The antibody Fv examined here covers a face of the Clan AA aspartic protease from Candidatus Gottesmanbacteria that is formed by a short helical stretch, several strands and adjoining loops. Hydrophobic and charged side chains both line this surface.

Target sequence: MIYLSASHHPHAKVHVKFNNTWSTVDCLIDTGFSSGIALPVKYLSLINERAKWRQSFELADGSLVELDVYKLSIRYADKTKIVSAIFSQGKDALLGVEFLDGYSLFLDLKNYKVSLS

Starting design: VH: DVQLQESGPSLVKPSQTLSLTCSVTGDSDGDFEPSWIRKFPGNRLEYMGFVRNDGRTHYNPSLKSRISITRDTSKNQYYLDLNSVTTEDTATYYCANSSLDYWGQGTLVTVSA VL: DIVLTQSPATLSVTPGNSVSLSCRASQSISFFFHWYQQKSHESPRLLIKYVFVRVSGIPSRFSGSGSGTDFTLSINSVETEDFGMYFCQQDKDLNLTFGGGTKLEIK

Folding the sequences together gives this model.
Amino acid sequence: MIYLSASHHPHAKVHVKFNNTWSTVDCLIDTGFSSGIALPVKYLSLINERAKWRQSFELADGSLVELDVYKLSIRYADKTKIVSAIFSQGKDALLGVEFLDGYSLFLDLKNYKVSLS
Amino acid sequence: DVQLQESGPSLVKPSQTLSLTCSVTGDSDGDFEPSWIRKFPGNRLEYMGFVRNDGRTHYNPSLKSRISITRDTSKNQYYLDLNSVTTEDTATYYCANSSLDYWGQGTLVTVSA
Amino acid sequence: DIVLTQSPATLSVTPGNSVSLSCRASQSISFFFHWYQQKSHESPRLLIKYVFVRVSGIPSRFSGSGSGTDFTLSINSVETEDFGMYFCQQDKDLNLTFGGGTKLEIK
């Protein structure tokens, strides 16, 4: 399901595979986020696999941090895609460009429409 | 499964260079990026640094002028060189993955005249 | 550098009792905080990452809590295999640091 929030931010509900179980995650669509998905750290306890590598990120205060990067399967509209995933202390999940690549994102803030196809 | 094994001399004289090798096996994707850590007598752990697959390094500032971490891309091996050692460099040396969740067995290096 | 201060330095406990180990950071490190166990003649073993996430295979009697600067490792009903050294570690920046350790020993 794809929708605009009350504050007019685009959201998508996607299915994320944690080990052998698919869970629905409501994600903010963030075209400024280059990776596949950022998840609240609470989801990390559902993952048995090691991080694949570490990657540098710049925090809002300008500081650099290295974050563990995982590979996760995401399913949306009967398509499954393996993407890079990071974990954060935030409450919101973010869906980034690595996932969105290959879809058409339509955002109309004049008529309050959003689609991902 | 990735396996890490440290090797090198167990005794080094002061002012010499300490040279250790971390051998990495079972990394079929080539994504593994080891780090080096040492444990002093008295149980103090010190992070020493890393090298990335693209050749970028980061070194603990306290070691920056003496440390070099390198890799042989053809052998899946990482090397630690620590120059101008003193008895204060006596420690058990470990290699580990970048997330520090997988460690080698460690090798004790004694620096003594 | 971000300094991690562990207390107590030594903790004596009778098997079956519960304990808590403390680690304090010199500045806020968010959730970039991890716990390790090291038994005699073994390499460090990651127990808990990101404050509270148990690594696969770690018994449920281990749990982590805290935030910002104050962190706690709890061991509910200590078993004889749990004795050894415990270290905290932070990776808020590239200059990773460890705490001085807490020795858990049989009373």

Nothing here is measured in an assay; all structures and effects on binding are predicted by a model. Binder residues are marked HC (heavy chain) or LC (light chain), and unmarked residues belong to the target. Numbering is sequential along each chain and follows no antibody scheme. Each candidate is made from the running best, initially the starting design.

Summary for HC D31Q + LC F52I + LC K92M: a predicted setback. In CDR-L2, LC F52 rests against V41 of the target helix, whereas the smaller isoleucine finds no stable contact. The new HC Q31 only grazes K52 and W53, and LC M92 only grazes V65. Elsewhere, HC F50 loses its packing against E66 and HC R52 approaches the like-charged R54. Lost packing may explain the result, but no single substitution can be blamed.

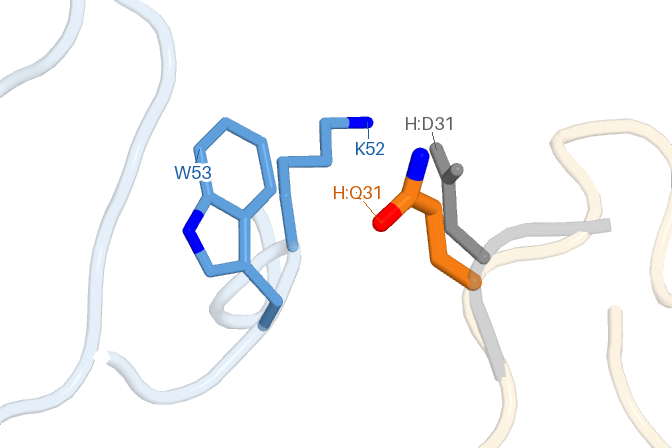
HC D31Q is shown near K52 and W53, with the old side chain gray, the new one orange and target residues blue. Throughout, dashed lines are the polar contacts of just the one model drawn; the text counts only contacts that most of the models share.

Binding to the target is next examined for the LC K92R variant, and the computed result is a gain over the running best. The CDR-L3 lysine merely brushes L64 and V65, while arginine forms a salt bridge with D61 and a hydrogen bond to S63. Its longer reach and broad guanidinium group probably make these polar partners accessible. The substitution is carried forward.

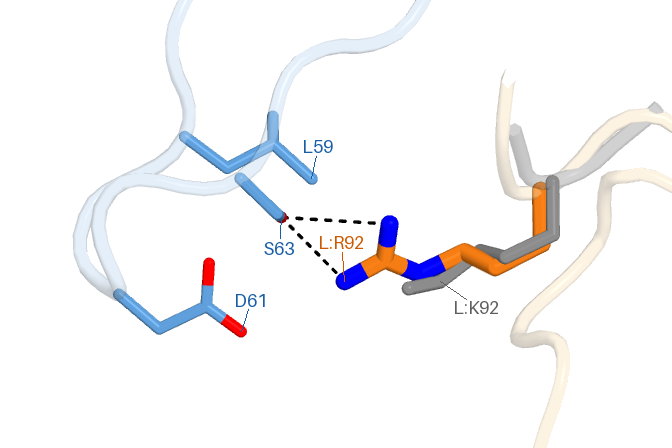
LC K92R is shown with target residues L59, D61 and S63.

For the binder carrying LC D91E, the modelled association is strongly disfavored relative to the running best. Either acid at this CDR-L3 position forms a salt bridge with R54, although the variant loses the contact between LC F31 and F87. Accommodating an extra methylene while keeping the ion pair may displace the light chain. Aspartate stays.

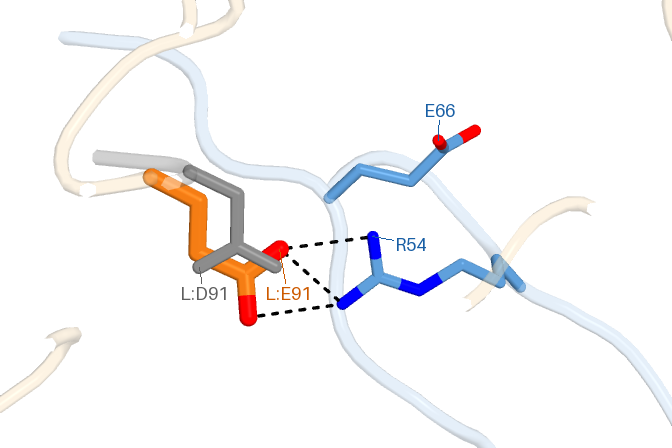
LC D91E is shown with target residues R54 and E66.

As a result of HC D31T + HC Y102L + LC F32L, predicted affinity increases. In CDR-H1, an aspartate that hardly reaches K52 becomes a threonine lying against W53, a reasonable partner for its methyl group. HC L102 in CDR-H3 preserves the tyrosine's packing against R50, and LC L32 in CDR-L1 keeps L67 while giving up V65. LC K49 also gains a salt bridge with D68, although HC R52 moves near R54. The individual contributions are unresolved, and all three substitutions are carried forward.

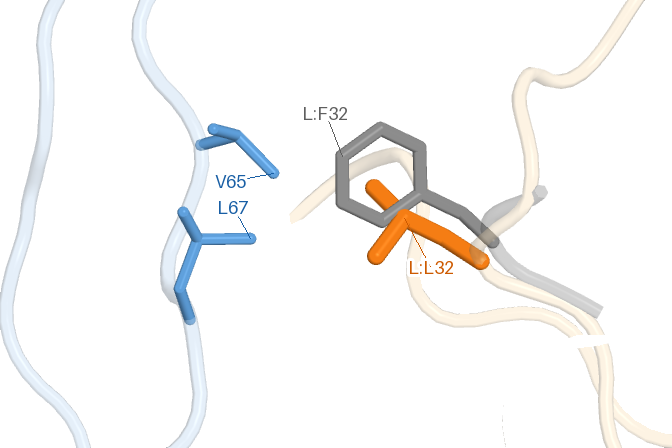
LC F32L is shown with target residues V65 and L67.

If the binder is given LC S30G + LC F52Y + LC L96Q, it is expected to bind the target better. Glycine in CDR-L1 gives up the serine's hydrogen bond to Q89. The tyrosine keeps an aromatic ring on V41 but lacks the phenylalanine's contact with K42, and LC position 96 in CDR-L3 has no stable target contact before or after. These local changes do not explain the gain. It may be indirect, since HC E33 now lies against W53 and hydrogen-bonds to the R54 backbone, even as HC S99 loses its bond to D68. This candidate becomes the running best.

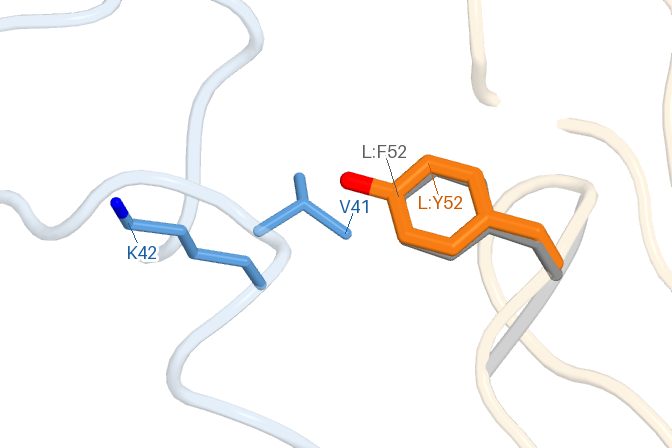
LC F52Y is shown with target residues V41 and K42.

Summary for LC Y52W: a neutral change in predicted binding. The larger indole retains V41 and extends to K42, with no evident benefit. An aromatic ring covering V41 may already supply what this position can offer, and tyrosine is kept.

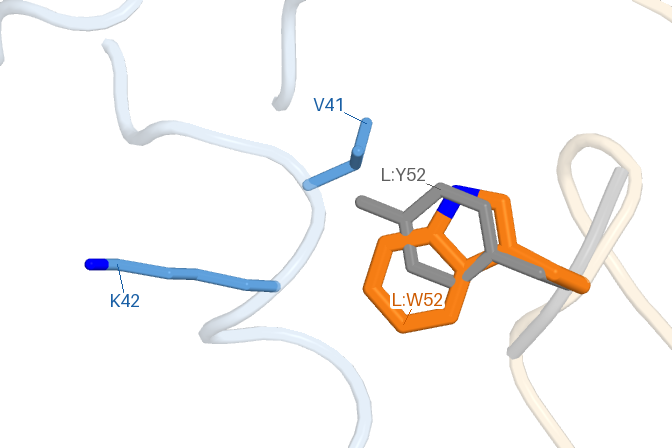
LC Y52W is shown with target residues V41 and K42.

When binding is computed for HC F50W + LC V51I + LC S56H, the result is parity with the running best. Tryptophan in CDR-H2 turns a glancing contact with E66 into close packing. In CDR-L2, LC position 51 still makes no lasting contact, and histidine reproduces the serine's hydrogen bond and packing with N48. HC S99 regains its bond to D68, while HC E33 lets go of W53 and the R54 backbone. Gains and losses may cancel, and the substitutions are not adopted.

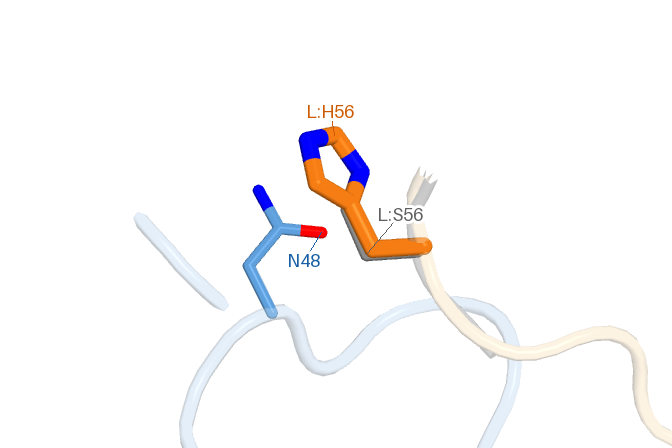
LC S56H is shown with target residue N48.

For the binder carrying LC Y50F, the predicted association is disfavored relative to the running best. Both CDR-L2 rings sit against V41, L44 and F87, so the contacts do not account for the loss. The tyrosine does hydrogen-bond to D68 in the starting design and some variants, which hints at a role for its hydroxyl, but that bond is not evident in the running best. Tyrosine stays.

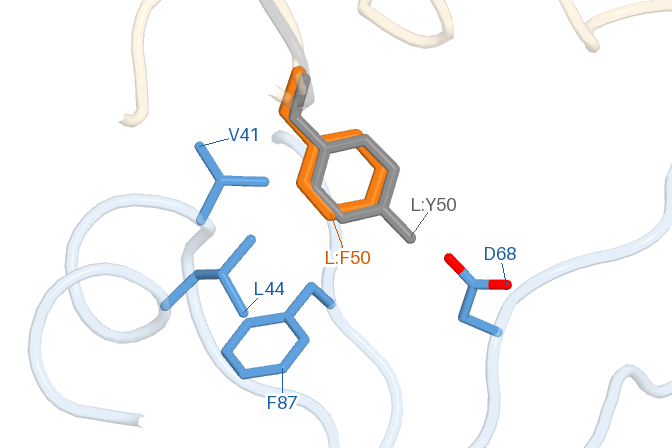
LC Y50F is shown with target residues V41, L44, D68 and F87.

As a result of HC R52Y + HC L102Y + LC R92K, computed affinity decreases sharply. The variant cannot be placed reliably on the target, so only the earlier contacts can be described. HC R52 in CDR-H2 forms a salt bridge with E66 and lies against R54 despite their like charges. HC L102 meets R50, and LC R92 by now only skims L59, S63, L64 and V65. The candidate removes an ion pair and reverses two accepted substitutions, any of which could contribute. It is discarded.

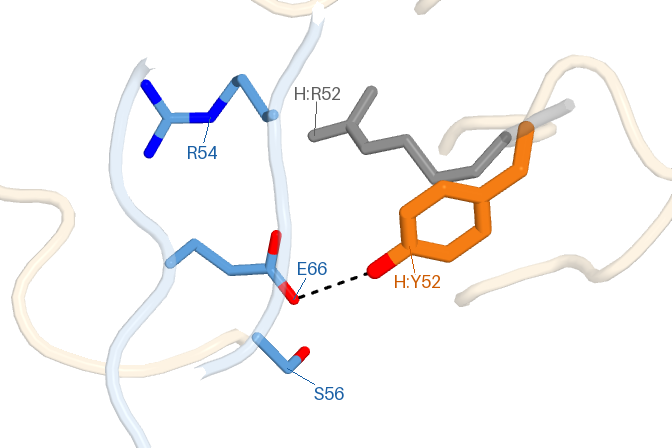
HC R52Y is shown with target residues R54, S56 and E66.

If the current running best is given LC D91E, it is predicted to bind the target worse. The salt bridge with R54 again survives. HC S99 gains a hydrogen bond to D68, LC L32 reaches V65 and LC R92 pairs with D61, but HC T31 and HC E33 leave W53, and the latter also loses the R54 backbone. A loss in both backgrounds suggests that side-chain length matters here even when charge is conserved, and aspartate is retained.

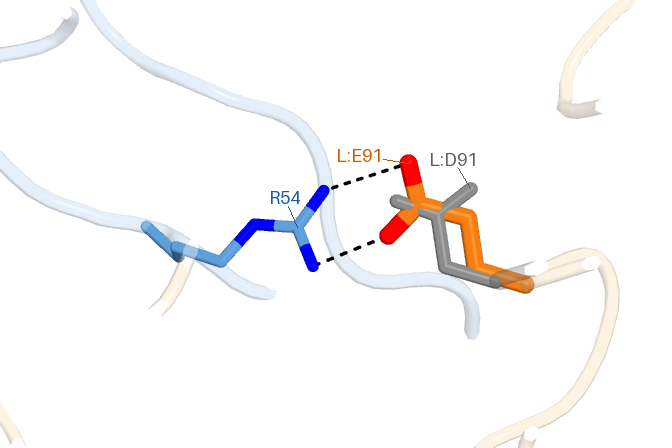
LC D91E is shown with target residue R54.

Summary for HC R56L + LC F31H + LC Y50N: a large predicted setback. No dependable binding geometry emerges. In the running best, HC R56 in CDR-H2 forms a salt bridge with E66, LC F31 in CDR-L1 covers V41, F87, S88 and Q89, and LC Y50 covers V41, L44 and F87. Leucine cannot sustain the ion pair, and the smaller, more polar histidine and asparagine probably suit the hydrophobic patch poorly. These effects cannot be separated, and the set is dropped.

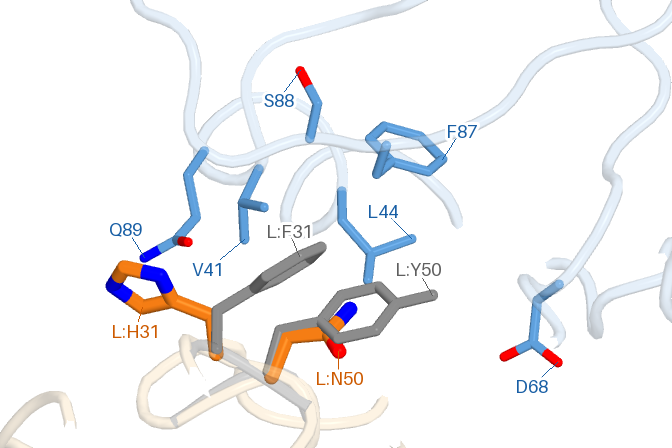
LC F31H and LC Y50N are laid onto the earlier design's pose, beside target residues V41, L44, D68, F87, S88 and Q89.

Binding is then modelled for HC R52Y alone, and the result is a large loss relative to the running best. Tyrosine offers E66 a hydrogen bond in place of a salt bridge and no longer lies against R54. HC R56 loses its own salt bridge with E66 as well. Pairing with this glutamate thus appears to outweigh any repulsion between HC R52 and R54. Arginine stays, and its removal could by itself account for the earlier loss with HC R52Y + HC L102Y + LC R92K.

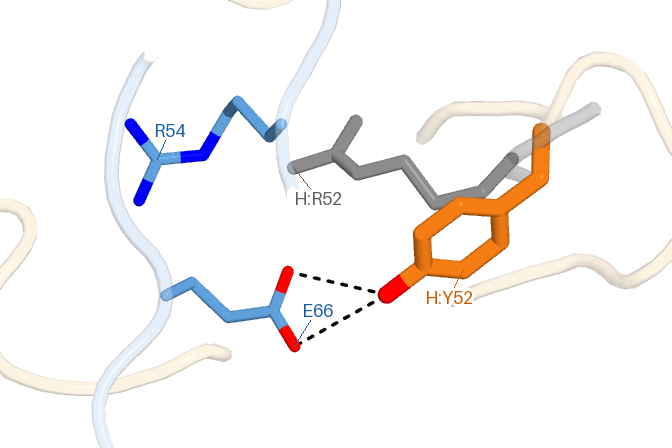
HC R52Y is shown with target residues R54 and E66.

For the binder carrying HC L102W + LC K49G + LC D91W, the computed association is strongly disfavored. HC W102 still meets R50, but glycine removes the framework lysine's packing with L44 and its salt bridge with D68. LC W91 trades the ion pair with R54 for packing against R54 and L67. Hydrogen bonds to R54 and D68 appear elsewhere, while some packing with R50, W53 and F87 disappears. Added bulk and hydrogen bonds seem not to make up for the lost charge pairs, though no substitution is isolated. None is kept.

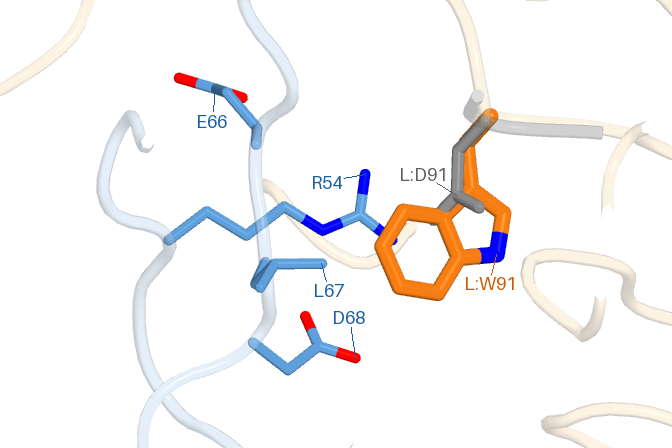
LC D91W is shown with target residues R54, E66, L67 and D68.

As a result of LC V53Q, predicted affinity falls steeply. The CDR-L2 valine nestles against L44 and S45 on the helix, and the glutamine variant yields no trustworthy complex. A longer, polar side chain plausibly fits badly where a compact hydrophobic one meets leucine. Valine stays.

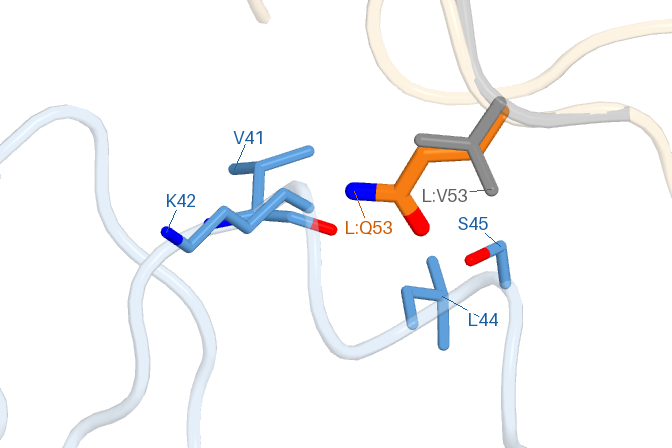
LC V53Q is laid onto the earlier design's pose, beside target residues V41, K42, L44 and S45.

If the binder is given HC R52Y + LC L32F + LC R92K, it is expected to bind far worse. Its placement is too uncertain to tell what becomes of the contact between LC L32 and L67, or of the faint ones made by LC R92. HC R52Y removes a salt bridge with E66 and is already very unfavorable alone, so little can be inferred about the two light-chain reversions. The running best is unchanged.

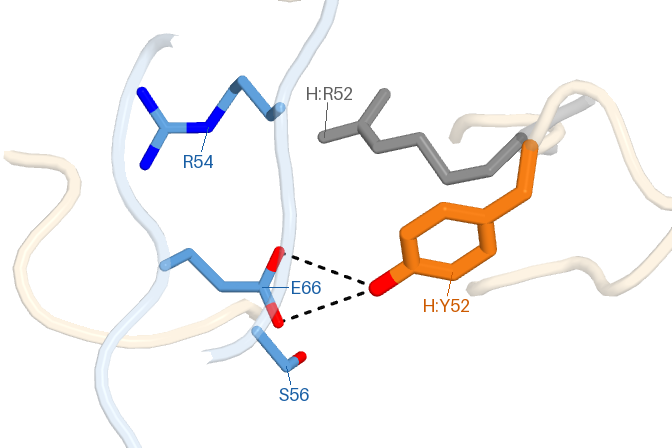
HC R52Y is shown beside target residues R54, S56 and E66.

Summary for LC Y52S + LC R92I + LC L94Y: a large computed setback. Serine loses the aromatic contact with V41, and isoleucine makes no lasting contact where arginine skimmed the surface. In CDR-L3, LC Y94 keeps the leucine's packing with E66 and adds a hydrogen bond. HC R52 gains a bond to the R54 backbone and escapes the nearby like charge, but the salt bridges from HC R56 to E66 and from HC D101 to R50 break. Those losses and the missing ring may dominate, and the candidate is set aside.

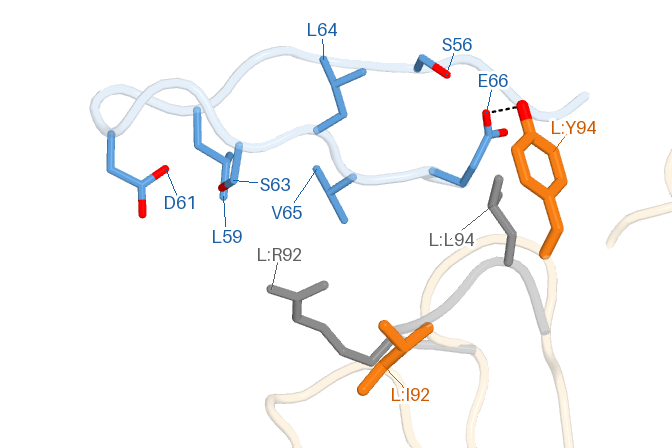
LC L94Y and LC R92I are shown with target residues S56, L59, D61, S63, L64, V65 and E66.

Binding is examined for the HC S99N variant, and the predicted result is a loss relative to the running best. The CDR-H3 serine lightly touches A51, R54 and D68, whereas asparagine presses against the latter two. LC Y50 gains a hydrogen bond to D68, but LC K49 loses its salt bridge there and HC E33 releases W53 and the R54 backbone. The larger amide may crowd this polar network, and serine is retained.

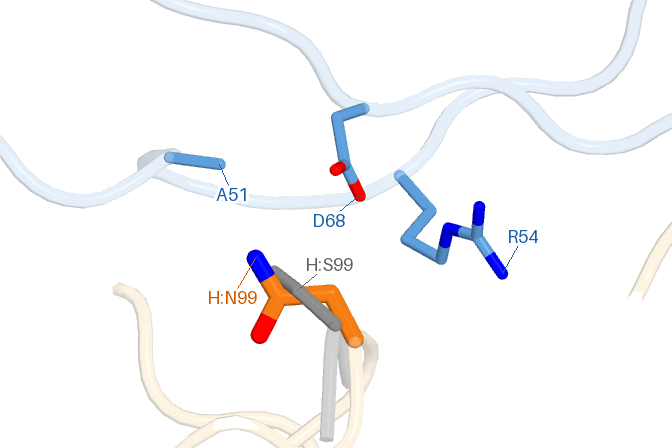
HC S99N is shown with target residues A51, R54 and D68.

The best design overall is the fifth candidate, which carries HC D31T + HC Y102L + LC S30G + LC F32L + LC F52Y + LC K92R + LC L96Q. It is predicted to bind far better than the starting design, and its interface is modelled with confidence.

Final design: VH: DVQLQESGPSLVKPSQTLSLTCSVTGDSDGTFEPSWIRKFPGNRLEYMGFVRNDGRTHYNPSLKSRISITRDTSKNQYYLDLNSVTTEDTATYYCANSSLDLWGQGTLVTVSA VL: DIVLTQSPATLSVTPGNSVSLSCRASQSIGFLFHWYQQKSHESPRLLIKYVYVRVSGIPSRFSGSGSGTDFTLSINSVETEDFGMYFCQQDRDLNQTFGGGTKLEIK

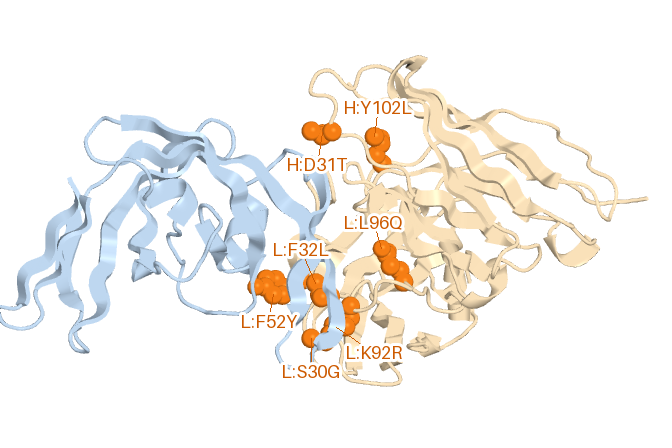
The whole final complex is shown with the target pale blue, the binder pale orange and the side chains that differ from the start as orange spheres.

Against this target, the predictions favor hydrophobic cover around the helix together with closely fitted charge pairs on the strands. The patch formed by V41, L44 and F87 is served by aromatic rings at LC positions 31, 50 and 52 and a compact valine at LC position 53. Tyrosine is preferred to phenylalanine at LC position 50, while tyrosine and tryptophan perform alike at LC position 52.

Among the charge pairs, single substitutions most clearly support HC R52 opposite E66 and the short LC D91 opposite R54. Arginine is also favored over lysine at LC position 92, although its salt bridge with D61 does not persist in the final model. Support for HC R56 with E66, LC K49 with D68 and HC D101 with R50 is less direct. The same holds for HC T31 and HC E33 on W53, and for leucines at HC position 102 and LC position 32.

The predictions argue against a long polar residue at LC position 53, a longer acid at LC position 91, tyrosine at HC position 52 and asparagine at HC position 99. They also suggest caution in removing the aromatic rings over V41, or in gaining a local contact at the cost of an existing salt bridge.